Nanobody variants against the chaperone DnaJ

The target was the molecular chaperone DnaJ from Verrucomicrobiota, possibly a single domain of it: MASRAEQFQVLVTGQPQNSLFRFSLAQALLNEARAAESVPHFEFCVASKSDWMMPRILLGKVLLQLGRTTEAKPLLGAALQLAIEQQHEEPERELRAILADI

The starting binder was a 126-residue nanobody: QVQLVESGGGLVQPGGSLRLSCAASGFSFSSSYVPYVGWFRQAPGQGLEAVAAINVGDGDTYYADSVKGRFTISRDNSKNTLYLQMNSLRAEDTAVYYCAALRRDPSPYDGYQLYWGQGTLVTVSS

Predicted structure:
Amino acid sequence: MASRAEQFQVLVTGQPQNSLFRFSLAQALLNEARAAESVPHFEFCVASKSDWMMPRILLGKVLLQLGRTTEAKPLLGAALQLAIEQQHEEPERELRAILADI
Amino acid sequence: QVQLVESGGGLVQPGGSLRLSCAASGFSFSSSYVPYVGWFRQAPGQGLEAVAAINVGDGDTYYADSVKGRFTISRDNSKNTLYLQMNSLRAEDTAVYYCAALRRDPSPYDGYQLYWGQGTLVTVSS
């Protein structure tokens, strides 16, 4: 049985402009300890929708793990603003804590 | 309890037709949590291939180049069933065919998982 990342890669290969498939591939890569490979897929998702909170959170966290803090800060800040506007209390609390620490 | 059950596979001669069905339970193909449904196949000794799909949000369909013009994906939401009409079958269409649904987890940290049926064997042979 193909791994989740392999399954979603098949979807992305067939429809490379589908931001949902890119997001799903990026999440699978991240969950399989392949965080660096997830970056371009999360970047595609961030570029595709200005009001999409989750790829901003996940890309920000991945960039922090990779030592790319300067790039992570604006993404996490934008994600916090979206969490506030969209009334997502758990993400808001988490993002405030992350941003205070960096 | 998400479940997908395929049926309609079997042995058919080249040029023949089959219709595959996939009945879903535990979720609805029309749910806002299911943005994508489709058919995959795996021939003996080969990798997994996406065959056909429906984007549930806009109804757009997608086909692999190898099946365009021969296969038609459709669904009947009142029966919660996905179909694959396969016409002009060729020996290279021989594979196990899987129904799949992309489903969003209900959480604030939304994830997606691809759910699979058990597969149904299609054999195209003279």
């Amino acid at each position: 049985m193909a791994s989740r990342a392999e399954q979603f890669q098949v979807l992305v290969t067939g429809q490379p402009q589908n931001s949902l498939f890119r997001f799903s591939l990026a999440q699978a890569l991240l969950n399989e300890a392949r965080a660096a490979e997830s970056v371009p897929h999360f970047e595609f998702c961030v570029a595709s929708k200005s009001d999409w909170m989750m790829p901003r959170i996940l890309l920000g966290k991945v960039l922090l793990q990779l030592g790319r803090t300067t790039e992570a800060k604006p993404l996490l800040g934008a994600a916090l603003q979206l969490a506030i506007e969209q009334q997502h209390e758990e993400p808001e609390r988490e993002l405030r804590a992350i941003l205070a620490d960096i | 309890q998400v479940q997908l059950v395929e049926s309609g596979g079997g042995l058919v001669q080249p040029g023949g037709s089959l219709r595959l069905s996939c009945a879903a339970s535990g979720f609805s193909f029309s749910s806002s949590y299911v943005p994508y449904v489709g058919w995959f196949r795996q021939a003996p000794g080969q990798g997994l291939e996406a065959v056909a799909a429906i984007n549930v949000g806009d109804g757009d369909t997608y086909y692999a180049d190898s099946v365009k013009g021969r296969f038609t994906i459709s669904r009947d939401n009142s029966k919660n069933t996905l179909y694959l009409q396969m016409n002009s079958l060729r020996a290279e269409d021989t594979a196990v065919y899987y129904c799949a649904a992309l489903r969003r987890d209900p959480s604030p940290y939304d994830g997606y998982q691809l759910y699979w049926g058990q597969g149904t064997l299609v054999t195209v042979s003279s």

The site was mostly helical. Target F8, V10, L11, L20 and F21 offered a hydrophobic surface to the nanobody's CDR1, CDR3 and framework. CDR2 lay against target G14 and Q15, while CDR3 also reached target Q27, M54, P91 and E94.

All structures and binding outcomes here were computed, not measured. Numbering is sequential along each chain and follows no antibody scheme. Each candidate was built on and compared with the best design so far, called the reference.

1. The binder replacements Y36L and L114S changed a CDR1 tyrosine resting on target F21 and a CDR3 leucine against target F8. With both in place, the nanobody was predicted to bind far worse. No reliable pose emerged. Losing an aromatic ring and making a hydrophobic contact polar probably left the target's phenylalanines poorly covered, though the two effects could not be separated.

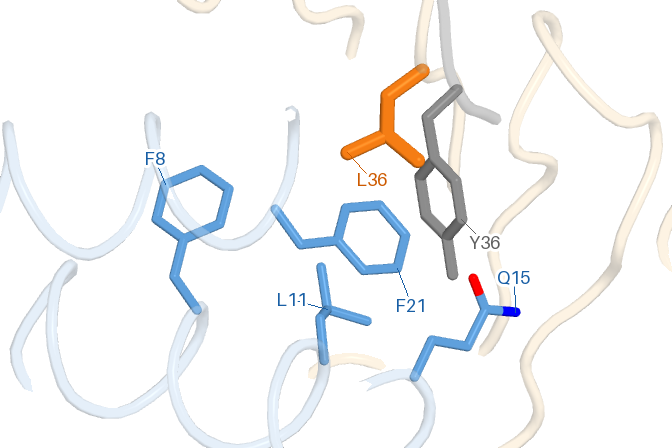
Y36L is shown with the old side chain in gray, the new one in orange, and target F8, L11, Q15 and F21 in blue. These views use one predicted model apiece and draw its polar contacts as dashes; the description keeps to bonds found in a majority of the models.

2. P108Y and D110G altered CDR3, where the proline grazed target M53 and M54 and the aspartate's backbone hydrogen-bonded to target Q27. Relative to the reference, this was a better predicted binder, and both replacements were carried forward. Y108 lay against target E90 and P91 and hydrogen-bonded to E94, while G110 hardly reached Q27. Binder Y109 left target P91 but gained packing against L58 and a hydrogen bond to K61. The added tyrosine plausibly broadened the loop's footprint.

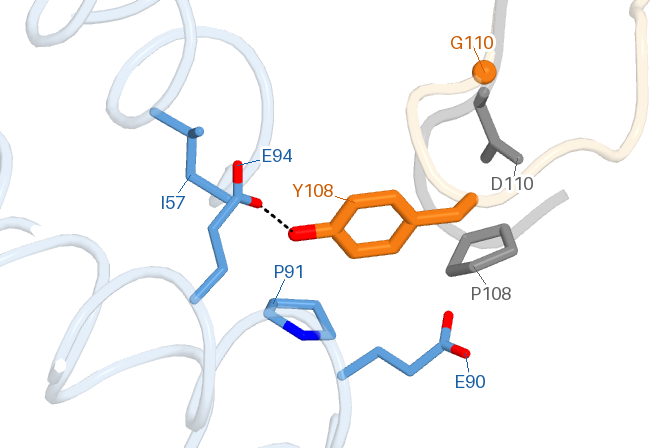
P108Y and D110G are shown with target I57, E90, P91 and E94.

3. Y109W and L114M came next. Y109 had contacted target M54, I57 and L58 and hydrogen-bonded to K61 and E94, while L114 had touched target Q7, F8 and L11. In predicted binding, the candidate was far inferior, and it could not be placed with confidence. Tryptophan is bulkier and lacks tyrosine's hydroxyl, and methionine is more flexible than leucine, so either might have spoiled the fit.

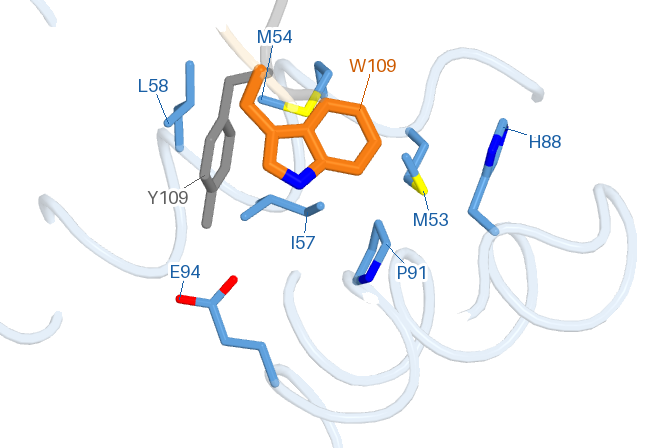
Y109W is shown among target M54, I57, L58, H88 and E94.

4. P35F and Y36V changed CDR1. Both old residues touched target L20, and Y36 also met F21 and hydrogen-bonded to N18. The nanobody was modelled to bind far worse, with no convincing pose. Proline may have held the loop in shape, and valine has neither tyrosine's reach nor its hydroxyl.

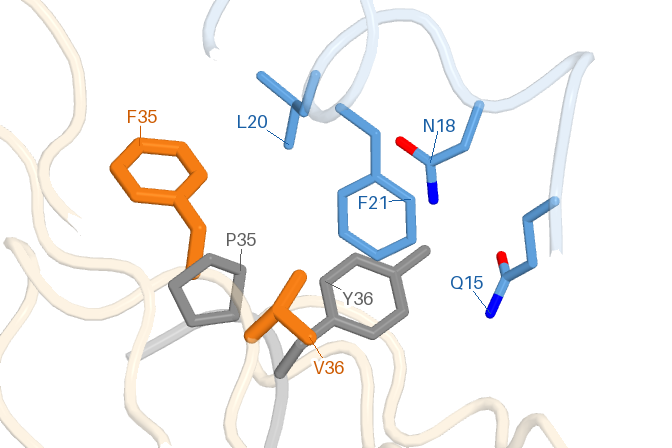
P35F and Y36V are shown with target Q15, N18, L20 and F21.

5. G110D and G111Q replaced two CDR3 glycines that only brushed target Q27. The pair made a better predicted binder, which became the reference. D110 lightly touched target F23 and Q27, and Q111 skimmed Q27 and N31. Meanwhile, binder Y108 lost target E90 and binder Y109 lost its hydrogen bond to E94. These contacts did not explain the gain, although replacing consecutive glycines may have steadied the loop.

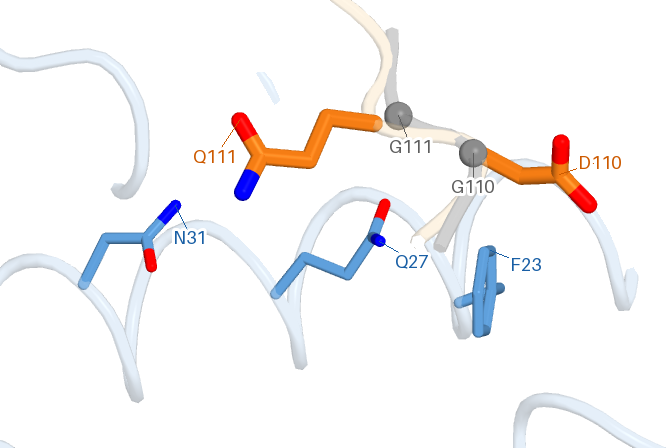
G110D and G111Q are shown with target F23, Q27 and N31.

6. L102I and Y108N changed a CDR3 leucine seated among target F8, L20 and F21, and the tyrosine engaging target P91 and E94. Expected binding fell far below the reference, and no dependable pose was found. Isoleucine branches close to the backbone and may have fitted awkwardly, while asparagine could hardly have supplied the ring's packing.

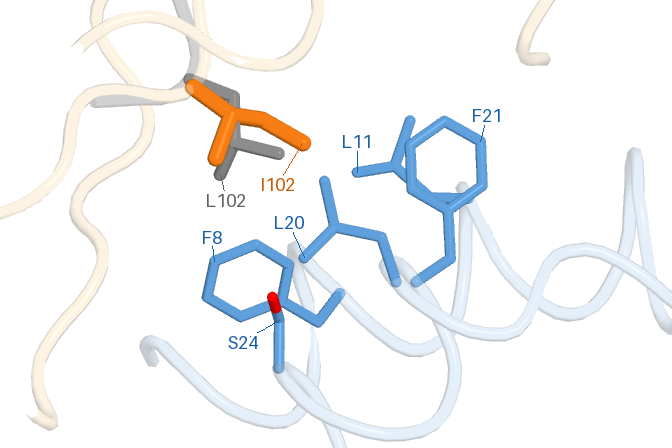
L102I is shown with target F8, L11, L20, F21 and S24.

7. Y62M and Y108F altered the CDR2 tyrosine lying on target G14 and Q15, and again the tyrosine at target P91 and E94. With these replacements, predicted binding was worse. M62 kept only Q15, F108 made no stable contact, and binder L114 lost target Q7. The hydroxyl's bond to E94 had probably helped hold the ring at 108 in place.

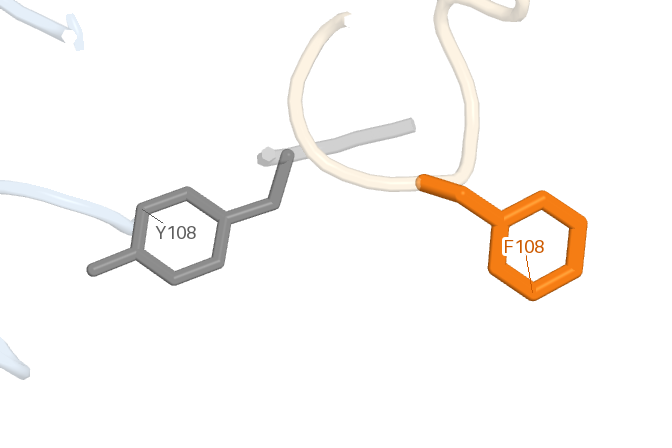
Y108F is shown with the old binder laid onto the new pose and no target residue close enough to draw.

8. D110Y and Q113K changed the aspartate skimming target F23 and Q27 and a CDR3 glutamine hydrogen-bonded to target R4. The result was a poorer computed binder than the reference. Y110 reached target M54, but binder Y108 lost target P91, and binder Y109 lost L58 and its backbone bond to Q27. K113 put a positive charge beside R4. Both repulsion and a displaced loop could have contributed.

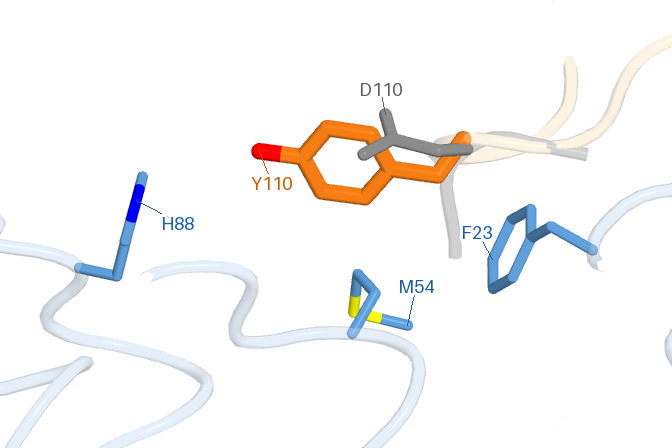
D110Y is shown with target F23, M54 and H88.

9. P35W and Y112T replaced two residues resting on target L20, with Y112 in CDR3 also covering target F23. Modelled binding was far inferior, and the pose was uncertain. Tryptophan may have crowded CDR1, while the small threonine probably left hydrophobic surface uncovered.

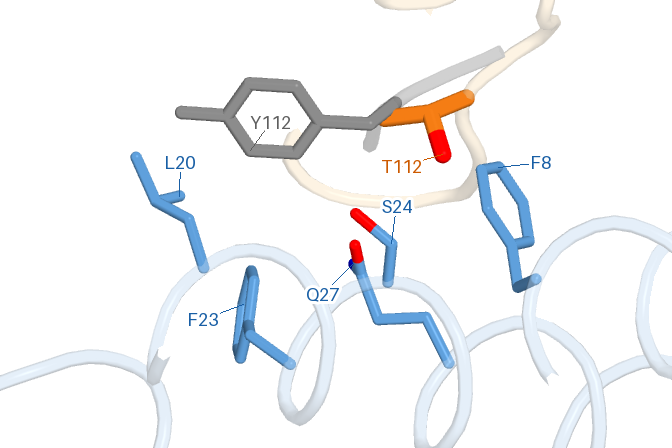
Y112T is shown with target F8, L20, F23, S24 and Q27.

10. Y62F and L102M revisited the tyrosine on target G14 and Q15 and the leucine among target F8, L20 and F21. The nanobody was predicted to bind better, and both replacements were kept. F62 retained only Q15, M102 kept the leucine's partners, and binder Y112 lost target F23. Unbranched methionine may have settled more comfortably between the aromatic rings, but the contacts showed no obvious gain, and F62 could share the credit.

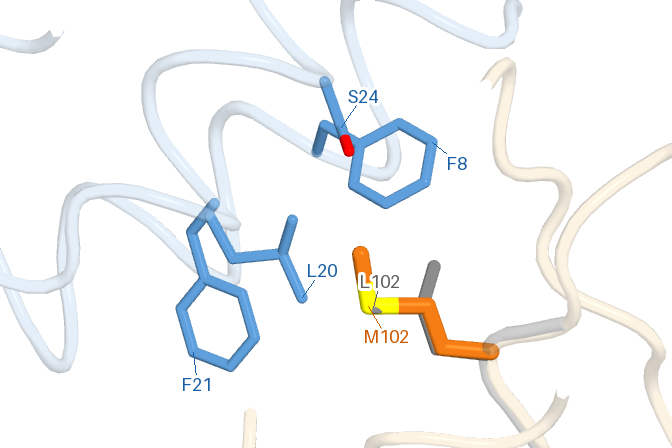
L102M is shown with target F8, L20, F21 and S24.

11. F62E and L114H changed the ring against target Q15 and the leucine against target Q7, F8 and L11. Relative to the reference, this was a far poorer predicted binder, lacking a trustworthy pose. Burying charged or polar groups costs hydration, and the largely hydrophobic surroundings of 114 probably offered little in return.

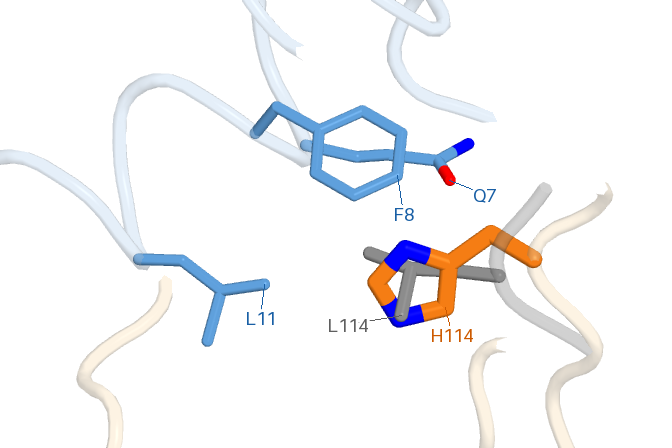
L114H is shown near target Q7, F8 and L11, with the variant laid onto the earlier design's pose.

12. P35L and D110F replaced the proline on target L20 and the aspartate grazing target F23, Q27 and M54. In computed binding, the candidate was far inferior. L35 still met L20, F110 leaned on M54, and binder Y112 regained target F23, but binder Y108 lost target P91 and E94. As in candidate 8, a ring at 110 may have disturbed CDR3, and losing the proline may have loosened CDR1.

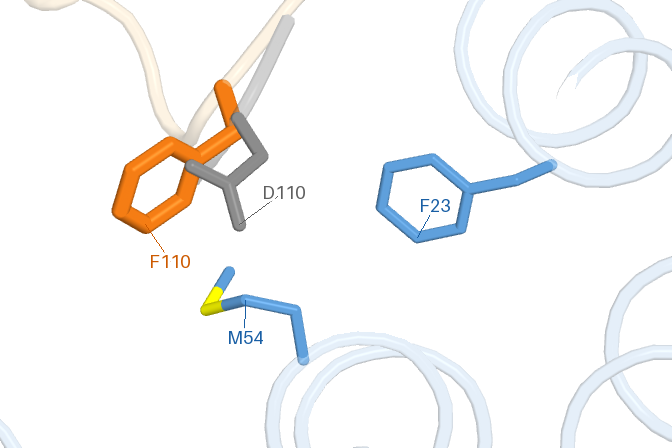
D110F is shown with target F23 and M54.

13. M102I and Q111V changed the methionine among target F8, L20 and F21 and the glutamine now resting on target Q27. With both in place, the nanobody was expected to bind far worse. I102 kept the same partners, while V111 scarcely reached Q27. Binder D110 gained contacts with target F23, Q27 and W52, but binder Y108 and Y109 lost their respective bonds to E94 and Q27, and framework L48 left target V10. Two beta-branched residues may have strained the loop.

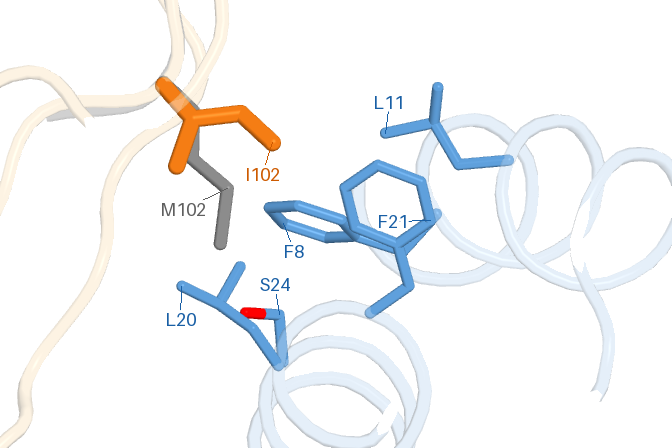
M102I is shown with target F8, L11, L20, F21 and S24.

14. Y108E and Q111L replaced the tyrosine at target P91 and E94 and the glutamine on target Q27. The candidate was predicted to be roughly equivalent to the reference, which was retained. E108 had no persistent contact, and L111 only brushed target R4 and Q27. Binder Y109 lost its backbone bond to Q27 but packed against target M53 and H88, also hydrogen-bonding to the histidine. That rearrangement perhaps compensated for the missing ring.

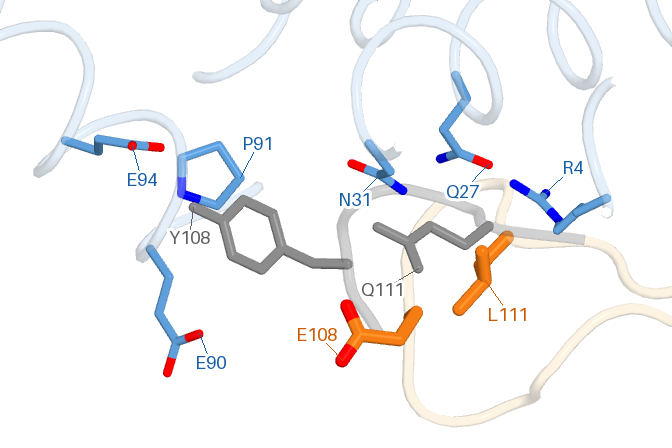
Y108E and Q111L are shown with target R4, Q27, P91 and E94.

15. Y36F and Y109F removed two hydroxyls. Y36 had hydrogen-bonded to target N18 while covering L20 and F21, and Y109 to target K61 while covering M54 and L58. Predicted binding was far inferior. F36 now met target L11 and F21, F109 met M53, M54 and H88, and binder Y108 lost target P91 and E94. New hydrogen bonds from binder N55 and D110 to target Q15 and W52 apparently did not compensate. One or both hydroxyls probably helped position the loops.

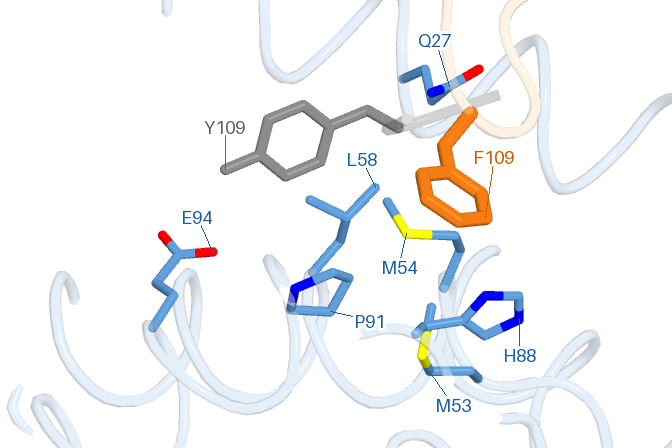
Y109F is shown with target Q27, M53, M54, L58 and H88.

16. F62Y and Y112W changed the ring on target Q15 and the tyrosine that touched target L20 and bonded through its backbone to R4. The nanobody was modelled to bind worse. Y62 regained target G14, W112 added target F23, and binder D110 also gained contacts. However, binder Y108 lost target P91 and E94, and binder Y109 lost its backbone bond to Q27. The larger indole may have bought local packing at the expense of the rest of CDR3.

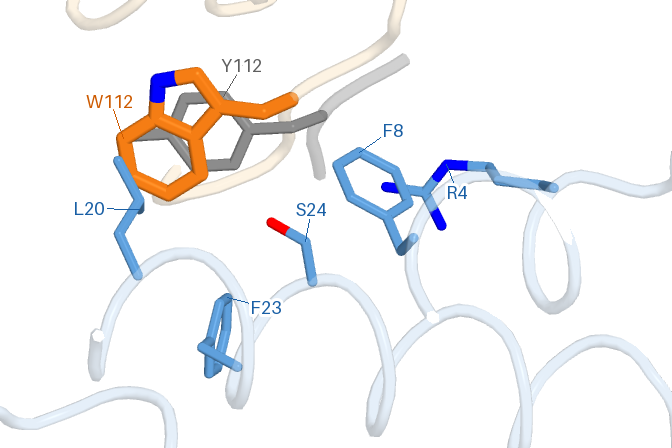
Y112W is shown with target R4, F8, L20, F23 and S24.

The best design overall was candidate 10, differing from the start by Y62F, L102M, P108Y and G111Q: QVQLVESGGGLVQPGGSLRLSCAASGFSFSSSYVPYVGWFRQAPGQGLEAVAAINVGDGDTFYADSVKGRFTISRDNSKNTLYLQMNSLRAEDTAVYYCAAMRRDPSYYDQYQLYWGQGTLVTVSS

It was predicted to bind far better than the start, with moderate confidence in its modelled interface.

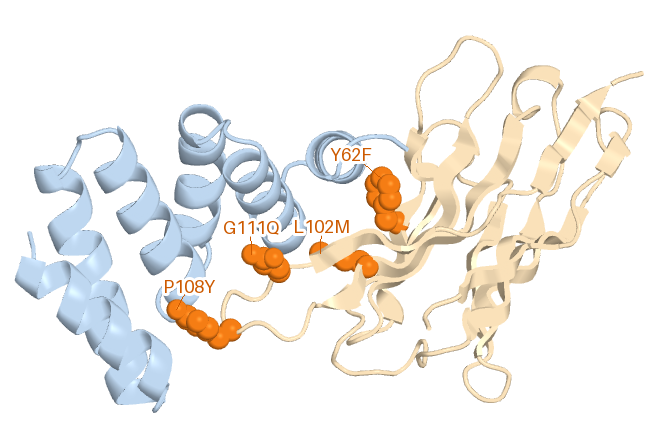
The final complex is shown with the target in pale blue, the binder in pale orange, and side chains differing from the start as orange spheres.

Because replacements came in pairs, preferences at single positions remained inferences. The predictions favored hydrophobic cover over target F8, L11, L20 and F21, supplied by binder P35, Y36, M102, Y112 and L114, with framework F40, L48 and W116 alongside. They favored tyrosines at binder 36 and 109, which combined packing with hydrogen bonds to target N18 and K61. Tyrosine also suited 108, against target P91 and E94, although one candidate held level without it. Phenylalanine at 62, aspartate at 110 and glutamine at 111 completed the preferred binder.

The predictions disfavored candidates with larger residues at binder 35, isoleucine at 102, aromatic rings at 110, tryptophan at 109 or 112, threonine at 112, polar residues at 114, or a positive charge at 113 beside target R4. Overall, they seemed to reward preserving the arrangement of CDR3 more than adding bulk to gain a local contact.